Mutating a minibinder against bacterial V-type ATP synthase subunit F

The target was bacterial V-type ATP synthase subunit F: MSYNKLAAIGEWSTVFPLKTMGIDEYPVQEIDDIPKLLRNLALSKEFGIIFVQENLLEQIEEVIAEFADKDLPAIILIPSVSGSEKLGVSIIRNTMKKAAGRDIMAEEGE

The starting minibinder was: NKIIKEIEELDEEDFEIFDPELDNLKNVDEEERPALIKIAVDTIEKAIEVLSETKDEGQKQFIEYLKRALLVALYKLYYKKNNQ

Structure prediction before any mutation:
Amino acid sequence: MSYNKLAAIGEWSTVFPLKTMGIDEYPVQEIDDIPKLLRNLALSKEFGIIFVQENLLEQIEEVIAEFADKDLPAIILIPSVSGSEKLGVSIIRNTMKKAAGRDIMAEEGE
Amino acid sequence: NKIIKEIEELDEEDFEIFDPELDNLKNVDEEERPALIKIAVDTIEKAIEVLSETKDEGQKQFIEYLKRALLVALYKLYYKKNNQ
């Protein structure tokens, strides 16, 4: 019932190999509204980890923020293969550190 | 076994990359934890198999990265309670 599956959203060429690995794949060519899909997957409580190709980041930043303070699901950005500089790894590293690094809001009120 | 060997090959950089997002797996209820462990183990084993057959360097890098994320996830799911 809860958080016992894995999902991946990305280009067909990126997510194609994941199908044989038992991951629920969502190729972007089949998705009309990627932010809505991601939000629905997260709200379903079916997926413990959702992988998203990094080139989709600008589209889904708000959804990532919505779930940043939740225990589950974990939304993990996967680097784009086009990157000769591994920019995707750098972006993921920075995003992950910001989302969970420090509790800079510790004295927000209550 | 191969997964234990893979976990031993994780380094500090892998934890720096994945810990922030996967740290919440420590809070998974006991009812859900075994299923998450199982899917992570099964997926890592298939990733190792697929990597040995994949010729496309881009697909290999993507699958390798995903495998490392799942290895950190396993660490959080399986060994977390020893840190508390």
């Amino acid at each position: 019932m809860s958080y016992n599956k894995l999902a991946a959203i990305g280009e067909w060429s990126t997510v194609f190999p994941l199908k044989t690995m038992g991951i629920d794949e969502y190729p972007v060519q089949e998705i009309d509204d990627i932010p809505k899909l991601l939000r629905n997957l997260a709200l379903s409580k079916e997926f413990g980890i959702i992988f998203v190709q990094e080139n989709l980041l600008e589209q889904i930043e708000e959804v990532i923020a919505e779930f940043a303070d939740k225990d589950l699901p974990a939304i993990i950005l996967i680097p784009s293969v086009s990157g000769s500089e591994k920019l995707g790894v750098s972006i993921i590293r920075n995003t992950m550190k910001k989302a969970a690094g420090r509790d800079i809001m510790a004295e927000e009120g209550e | 076994n191969k997964i234990i060997k893979e976990i031993e090959e994780l380094d500090e950089e892998d934890f720096e990359i994945f810990d922030p997002e996967l740290d919440n797996l420590k809070n998974v209820d006991e009812e859900e934890r075994p299923a998450l462990i199982k899917i992570a183990v099964d997926t890592i084993e298939k990733a190792i198999e697929v990597l040995s057959e994949t010729k496309d360097e881009g697909q290999k890098q993507f699958i390798e990265y995903l495998k490392r994320a799942l290895l950190v996830a396993l660490y959080k799911l399986y060994y977390k309670k020893n840190n508390q």

All structures and binding changes here were computed, not measured, and reflect how a prediction model rated each variant's interface.

The L66E mutant's predicted affinity for the target decreased. Binder L66, on helix 4, had packed against target L18 and F51. Glutamate still reached both, plus target I78, but the pose shifted, and the binder lost its E13 salt bridge to target R93 and its Y65 contact with target I92. Burying a carboxylate among hydrophobic side chains was probably costly. The starting sequence remained the working design.

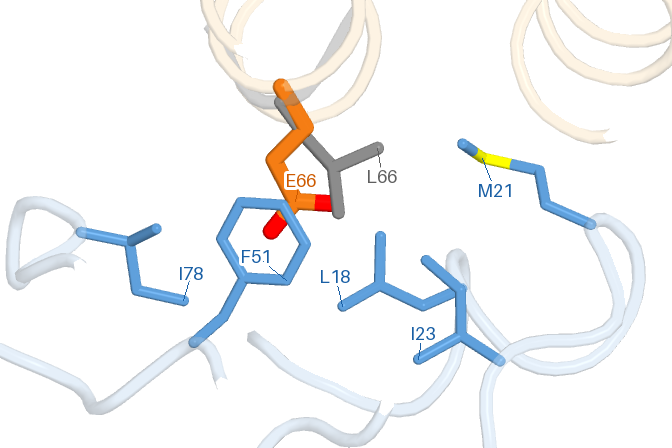
L66E among target L18, F51 and I78, with the old side chain gray, the new one orange and target residues blue. Here and below, any dashes link polar atoms that lie close in one sampled model; the text follows the consensus of the predictions, so the two can differ.

Predicted binding after V50S+Q59T+L66D was sharply reduced, and the mutant was dropped. Binder V50 had grazed target T20 and M21, Q59 had rested on target P17, and L66 had sat against target L18 and F51. No reliable pose emerged, so there were no new contacts to read. Another acid at 66 was the obvious suspect, though the three mutations could not be separated.

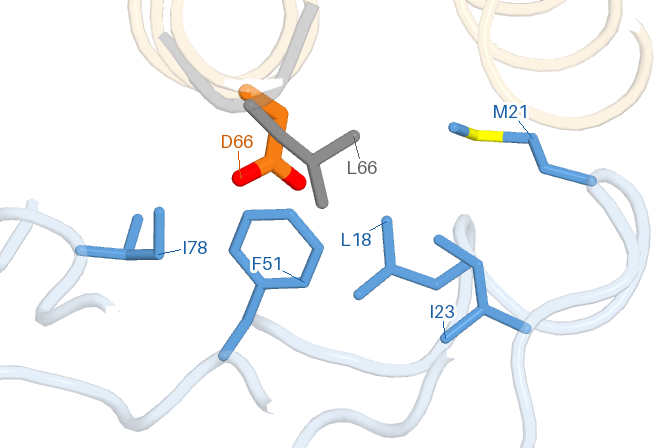
L66D laid onto the earlier design's pose, near target L18, M21, I23, F51 and I78.

With L66V, the binder was predicted to bind better, and this became the working design. Valine kept the contacts with target L18 and F51 and added target M21. The pose shifted: binder L22 left target I76 for I64 and I75, forming a backbone hydrogen bond with the latter, while the E13 salt bridge and binder N24's hydrogen bond to the target K70 backbone disappeared. A shorter, still hydrophobic side chain may have let helix 4 settle more comfortably.

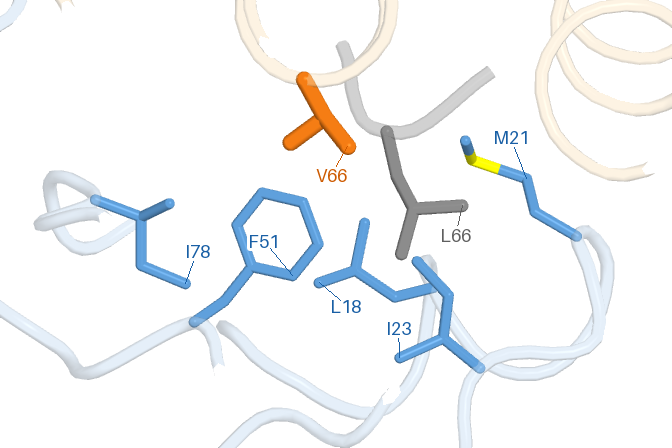
L66V with target L18, M21, I23, F51 and I78.

The model suggested that E21Q enhanced recognition of the target, and it was carried forward. In the working design, binder E21 on helix 2 had no consistent contact. Glutamine lay against target I76 and hydrogen bonded to the target L77 backbone. The pose moved again, returning binder L22 from target I64 and I75 to I76 and giving binder N24 hydrogen bonds to the backbone of target A68 and K70. A neutral amide plausibly suited this hydrophobic strand better than a charge.

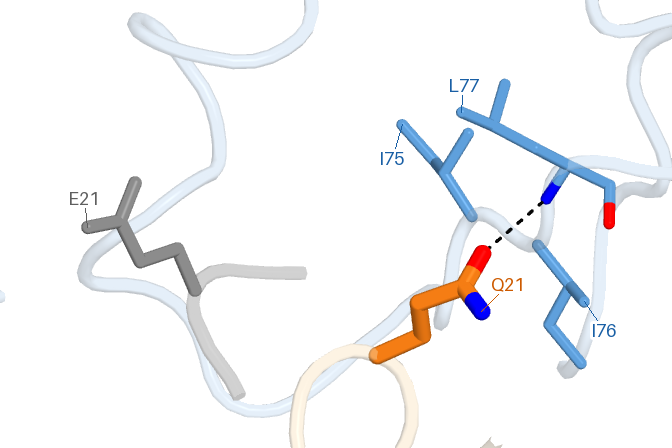
E21Q beside target I75, I76 and L77, with the old binder laid onto the new pose.

On the prediction, L25F+N27S+Q61D made binding about the same, so none was kept. On helix 2, phenylalanine extended position 25's contact from target A74 to I49 and L72 as well, and S27 hydrogen bonded to target D71, which asparagine had only brushed. Binder position 61 lost its faint touch on target S84, and binder N24 lost its bond to target A68. The added contacts brought no net benefit.

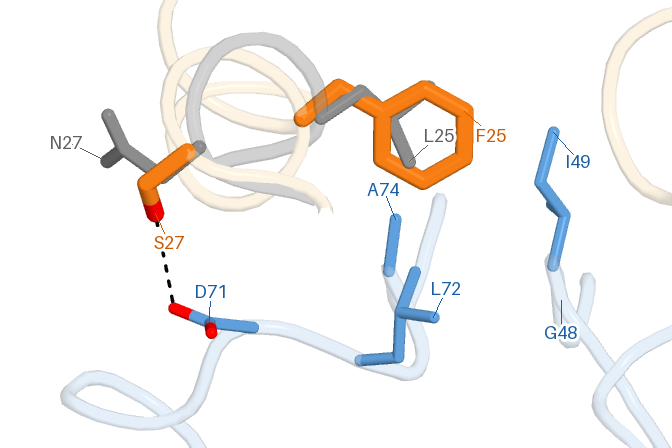
L25F and N27S near target G48, I49, D71, L72 and A74.

The binder with N24G came out comparable to the working design in predicted binding and was not adopted. Asparagine had hydrogen bonded to the backbone of target A68 and K70 and leaned on K70 and D71, whereas glycine only skimmed D71. Those bonds were apparently worth little, perhaps because water can satisfy an exposed loop equally well.

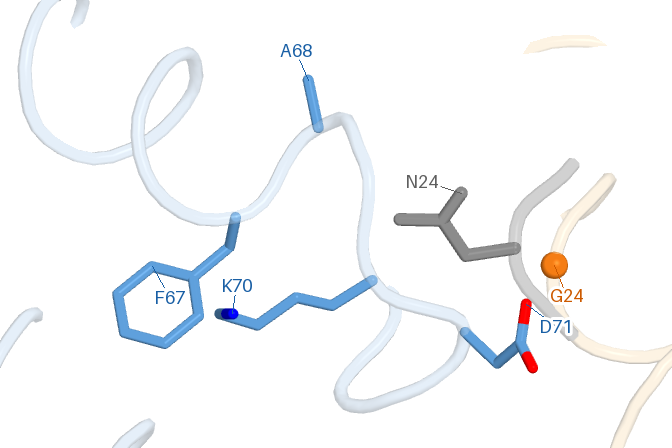
N24G beside target F67, A68, K70 and D71.

The V50T mutant's computed affinity was maintained, and valine stayed. Both side chains, on binder helix 3, just grazed target T20 and M21. Threonine has nearly the shape of valine, and its hydroxyl seemed to matter little at such a marginal contact.

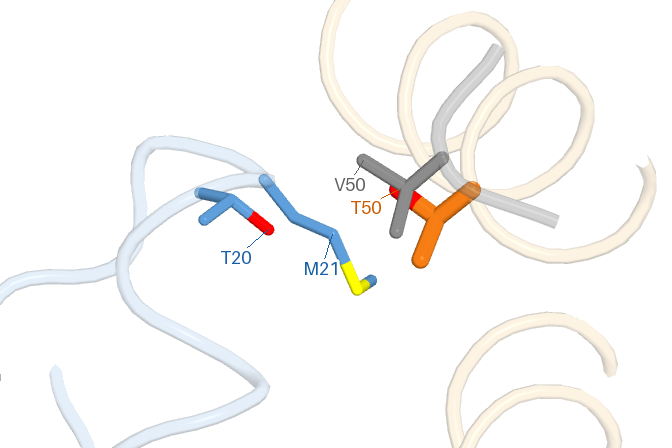
V50T next to target T20 and M21.

Modelled binding after Q21E+Q61Y+V66L was greatly reduced, and the mutant was discarded. Binder E21 stayed on target I76 but lacked the hydrogen bond to target L77. Y61 reached target I91, where glutamine had only brushed target S84, and L66 added target I78 to L18 and F51. Binder Q59 and I63 also gained contacts. Undoing both earlier improvements probably outweighed the extra packing, though tyrosine's own effect was unknown.

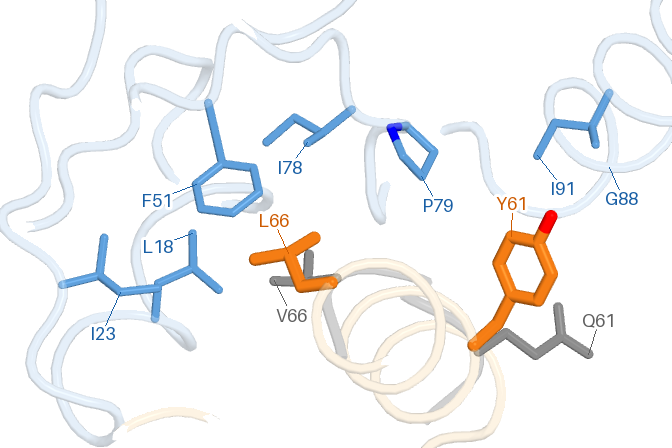
V66L and Q61Y with target L18, F51, I78, P79 and I91.

With F62W, the binder was expected to bind worse, so phenylalanine was retained. Binder F62, on helix 4, had nestled among target T14, L18, I78, P79 and V81. Tryptophan gave up L18 and I78 and picked up P17, while the pose shifted, bringing binder Q59 and I63 onto target P17 and I63 onto target M21. The larger ring was probably too bulky to seat in the same hollow.

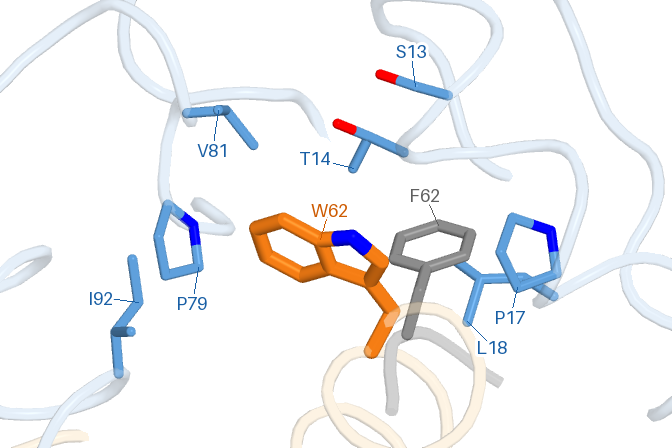
F62W among target T14, P17, L18, P79 and V81.

The model suggested that I17L had little effect on recognition, and it was left out. Isoleucine, on binder helix 2, had lain against target R93, and leucine lay against target V89 instead. This looked like an even trade between neighboring turns of one target helix.

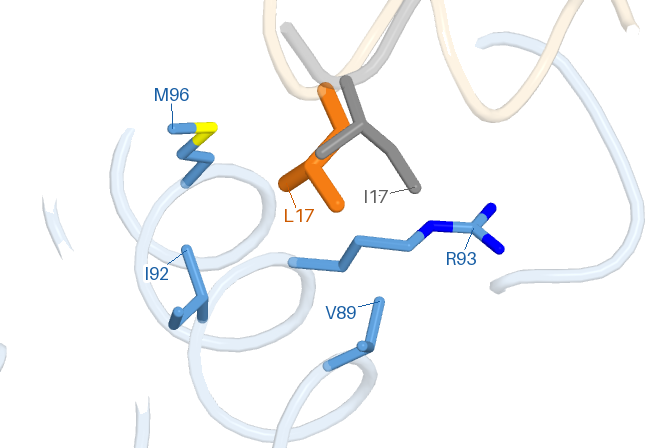
I17L alongside target V89, I92, R93 and M96.

On the prediction, N24G+A35V+Q59M made binding stronger, and all three entered the working design. Glycine again gave up the hydrogen bonds to the target A68 and K70 backbone. Binder V35, on helix 3, touched target N4 as alanine had. Binder M59 packed against target P17 and V81, where glutamine had only skimmed V81. Since N24G alone had been neutral, the gain probably involved the other two. Methionine's hydrophobic contacts were a plausible source, but neither mutation was tested alone.

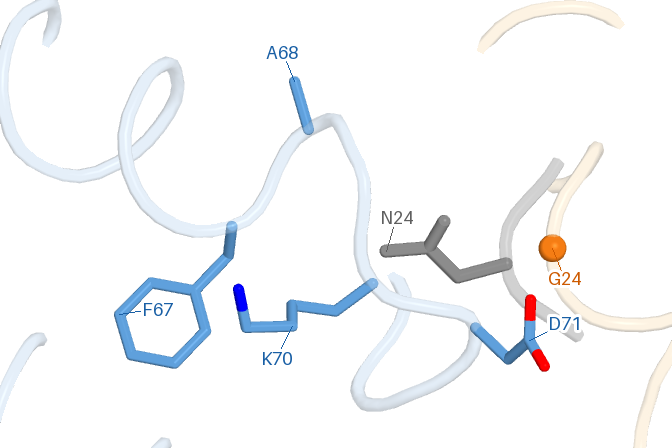
N24G near target F67, A68, K70 and D71.

The binder with T43A was a comparable predicted binder to the working design, which stayed as it was. Threonine, on helix 3, had packed against target L6, M21 and I23, while alanine hardly reached L6 and M21. Binder I63 and V66 gained contact with target M21, which may have compensated.

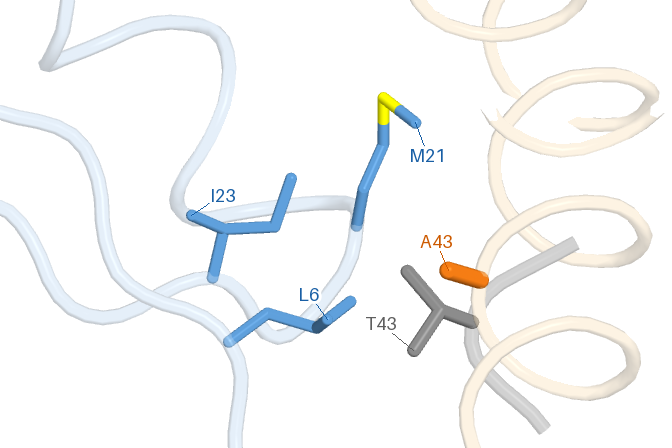
T43A facing target L6, M21 and I23.

The L22M mutant's predicted affinity held steady, and leucine was kept. Either side chain at this helix 2 position covered target I76, although binder A69 lost its own contact with I76 in the mutant. The site appeared to accept either hydrophobic shape.

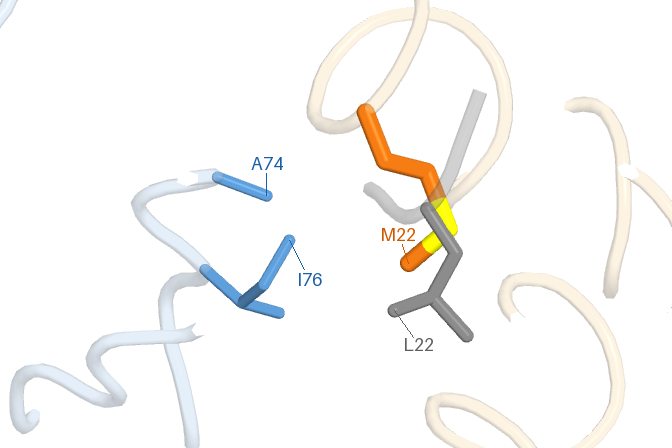
L22M beside target A74 and I76.

Computed binding after F18K+Q21M+Y65M was far weaker, and the mutant was rejected. Binder F18 had covered target I76, but lysine found no lasting partner. Methionine at binder 21 traded target I76 and the L77 hydrogen bond for target I64. At binder 65, methionine kept target P79 but exchanged I78 for L87. Binder L25 gained target A74, while A69 lost target I76. Stripping so much from the target's I76 to I78 strand was the likely cause, with no single mutation isolated.

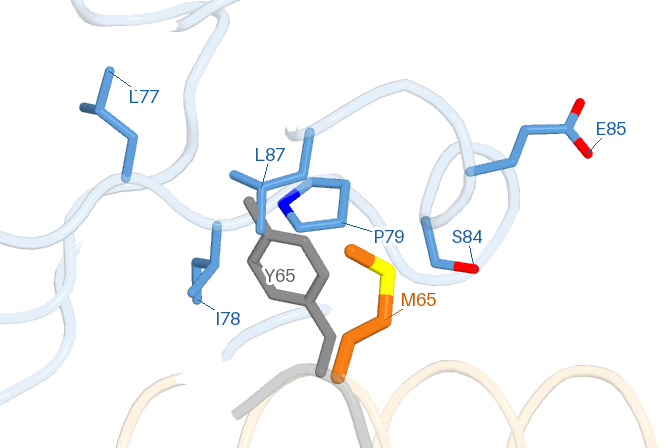
Y65M near target L77, I78, P79, S84, E85 and L87.

With Q21E, the binder was predicted to bind worse, so glutamine stayed. Here glutamate kept both the packing on target I76 and the hydrogen bond to the L77 backbone, so the contacts did not explain the loss. The cost of partly burying a charge might, which would agree with the earlier gain from E21Q.

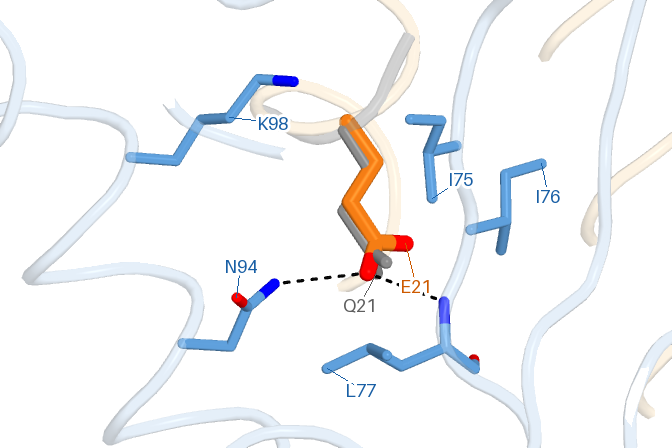
Q21E with target I75, I76, L77, N94 and K98.

The model suggested that M59H left recognition essentially unchanged, and methionine remained. Histidine touched the same target residues, P17 and V81, though binder A69 slipped off target I76. A ring apparently covered this patch about as well as a flexible chain.

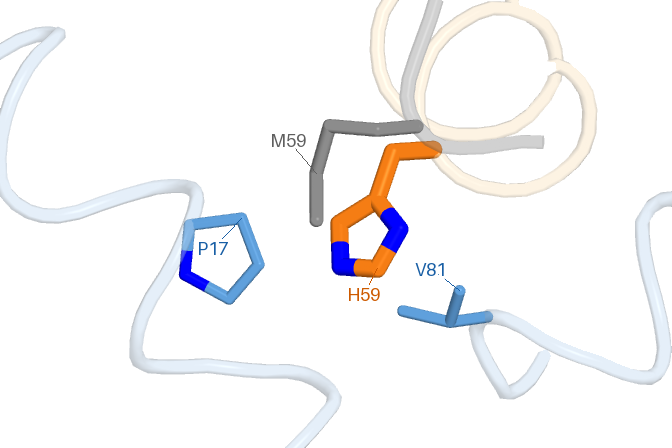
M59H against target P17 and V81.

On the prediction, E16L made no real difference to binding and was not taken up. Neither glutamate nor leucine at this helix 2 position held a persistent contact with the target, so the added hydrophobicity presumably had nothing to work against.

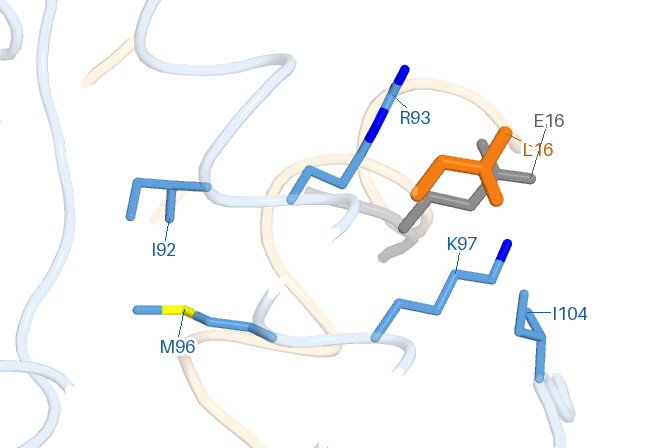
E16L with target I92, R93, M96, K97 and I104.

The binder with F18Y was predicted to be weaker than the working design and was set aside. Phenylalanine had packed on target I76, whereas tyrosine made no stable contact, and binder A69 also lost I76. The added hydroxyl may have been hard to accommodate without a polar partner, displacing the ring.

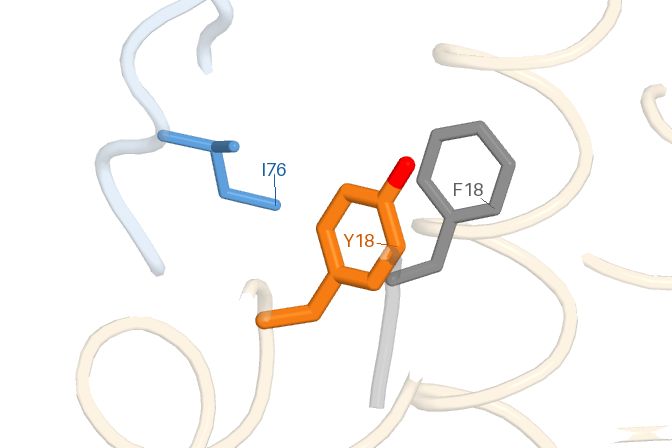
F18Y next to target I76.

The V50I mutant's modelled affinity was about the same, so valine stayed. Isoleucine turned a glancing touch on target T20 and M21 into proper packing, while binder I39 lost contact with target N4. As with threonine, position 50 seemed to have little influence.

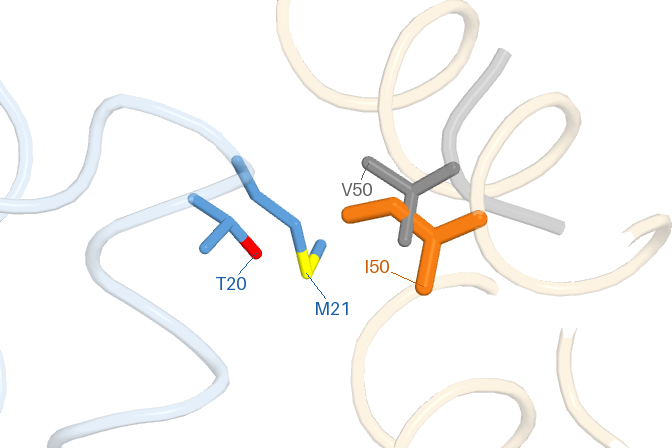
V50I beside target T20 and M21.

The best design overall carried E21Q+N24G+A35V+Q59M+L66V. It had a confidently modelled interface and was predicted to bind far better than the start: NKIIKEIEELDEEDFEIFDPQLDGLKNVDEEERPVLIKIAVDTIEKAIEVLSETKDEGMKQFIEYVKRALLVALYKLYYKKNNQ

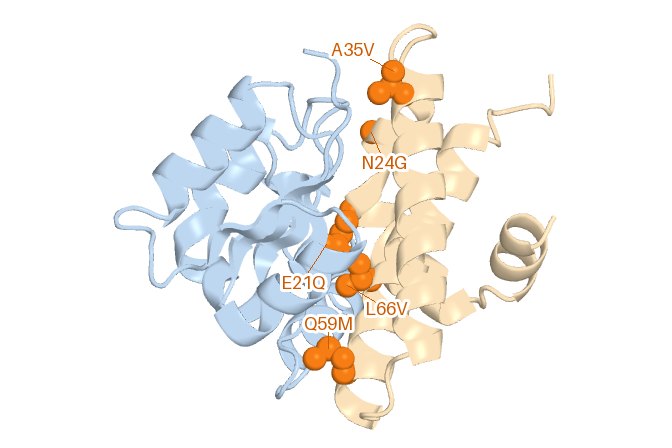
The final complex, with the target pale blue, the binder pale orange and side chains that differ from the start as orange spheres.

The predictions favored a binder that covered the target's hydrophobic helix and strand face with well-sized, uncharged side chains. On binder helix 4, that meant a small hydrophobic residue at 66, with valine preferred to leucine against target L18 and F51, and phenylalanine at 62 among target T14, L18, I78, P79 and V81. Binder Y65 on target I78 and P79 and L70 on target F51 completed that surface, though neither was varied alone. Methionine or histidine served at 59, over target P17 and V81.

On binder helix 2, the predictions favored surrounding target I76 with phenylalanine at 18, leucine or methionine at 22, and glutamine at 21, which also hydrogen bonded to the target L77 backbone. Helix 3 lay across target Y3, N4, L6 and M21 and tolerated the modest single changes tried at 43 and 50. Binder positions 16, 17 and 24 were also forgiving.

The things to avoid, by these predictions, were acids at binder 21 or 66, a more polar residue at 18, a larger ring at 62, and pulling several contacts off the target's I76 to I78 strand at once. Extra contacts at the rim did not by themselves improve predicted binding.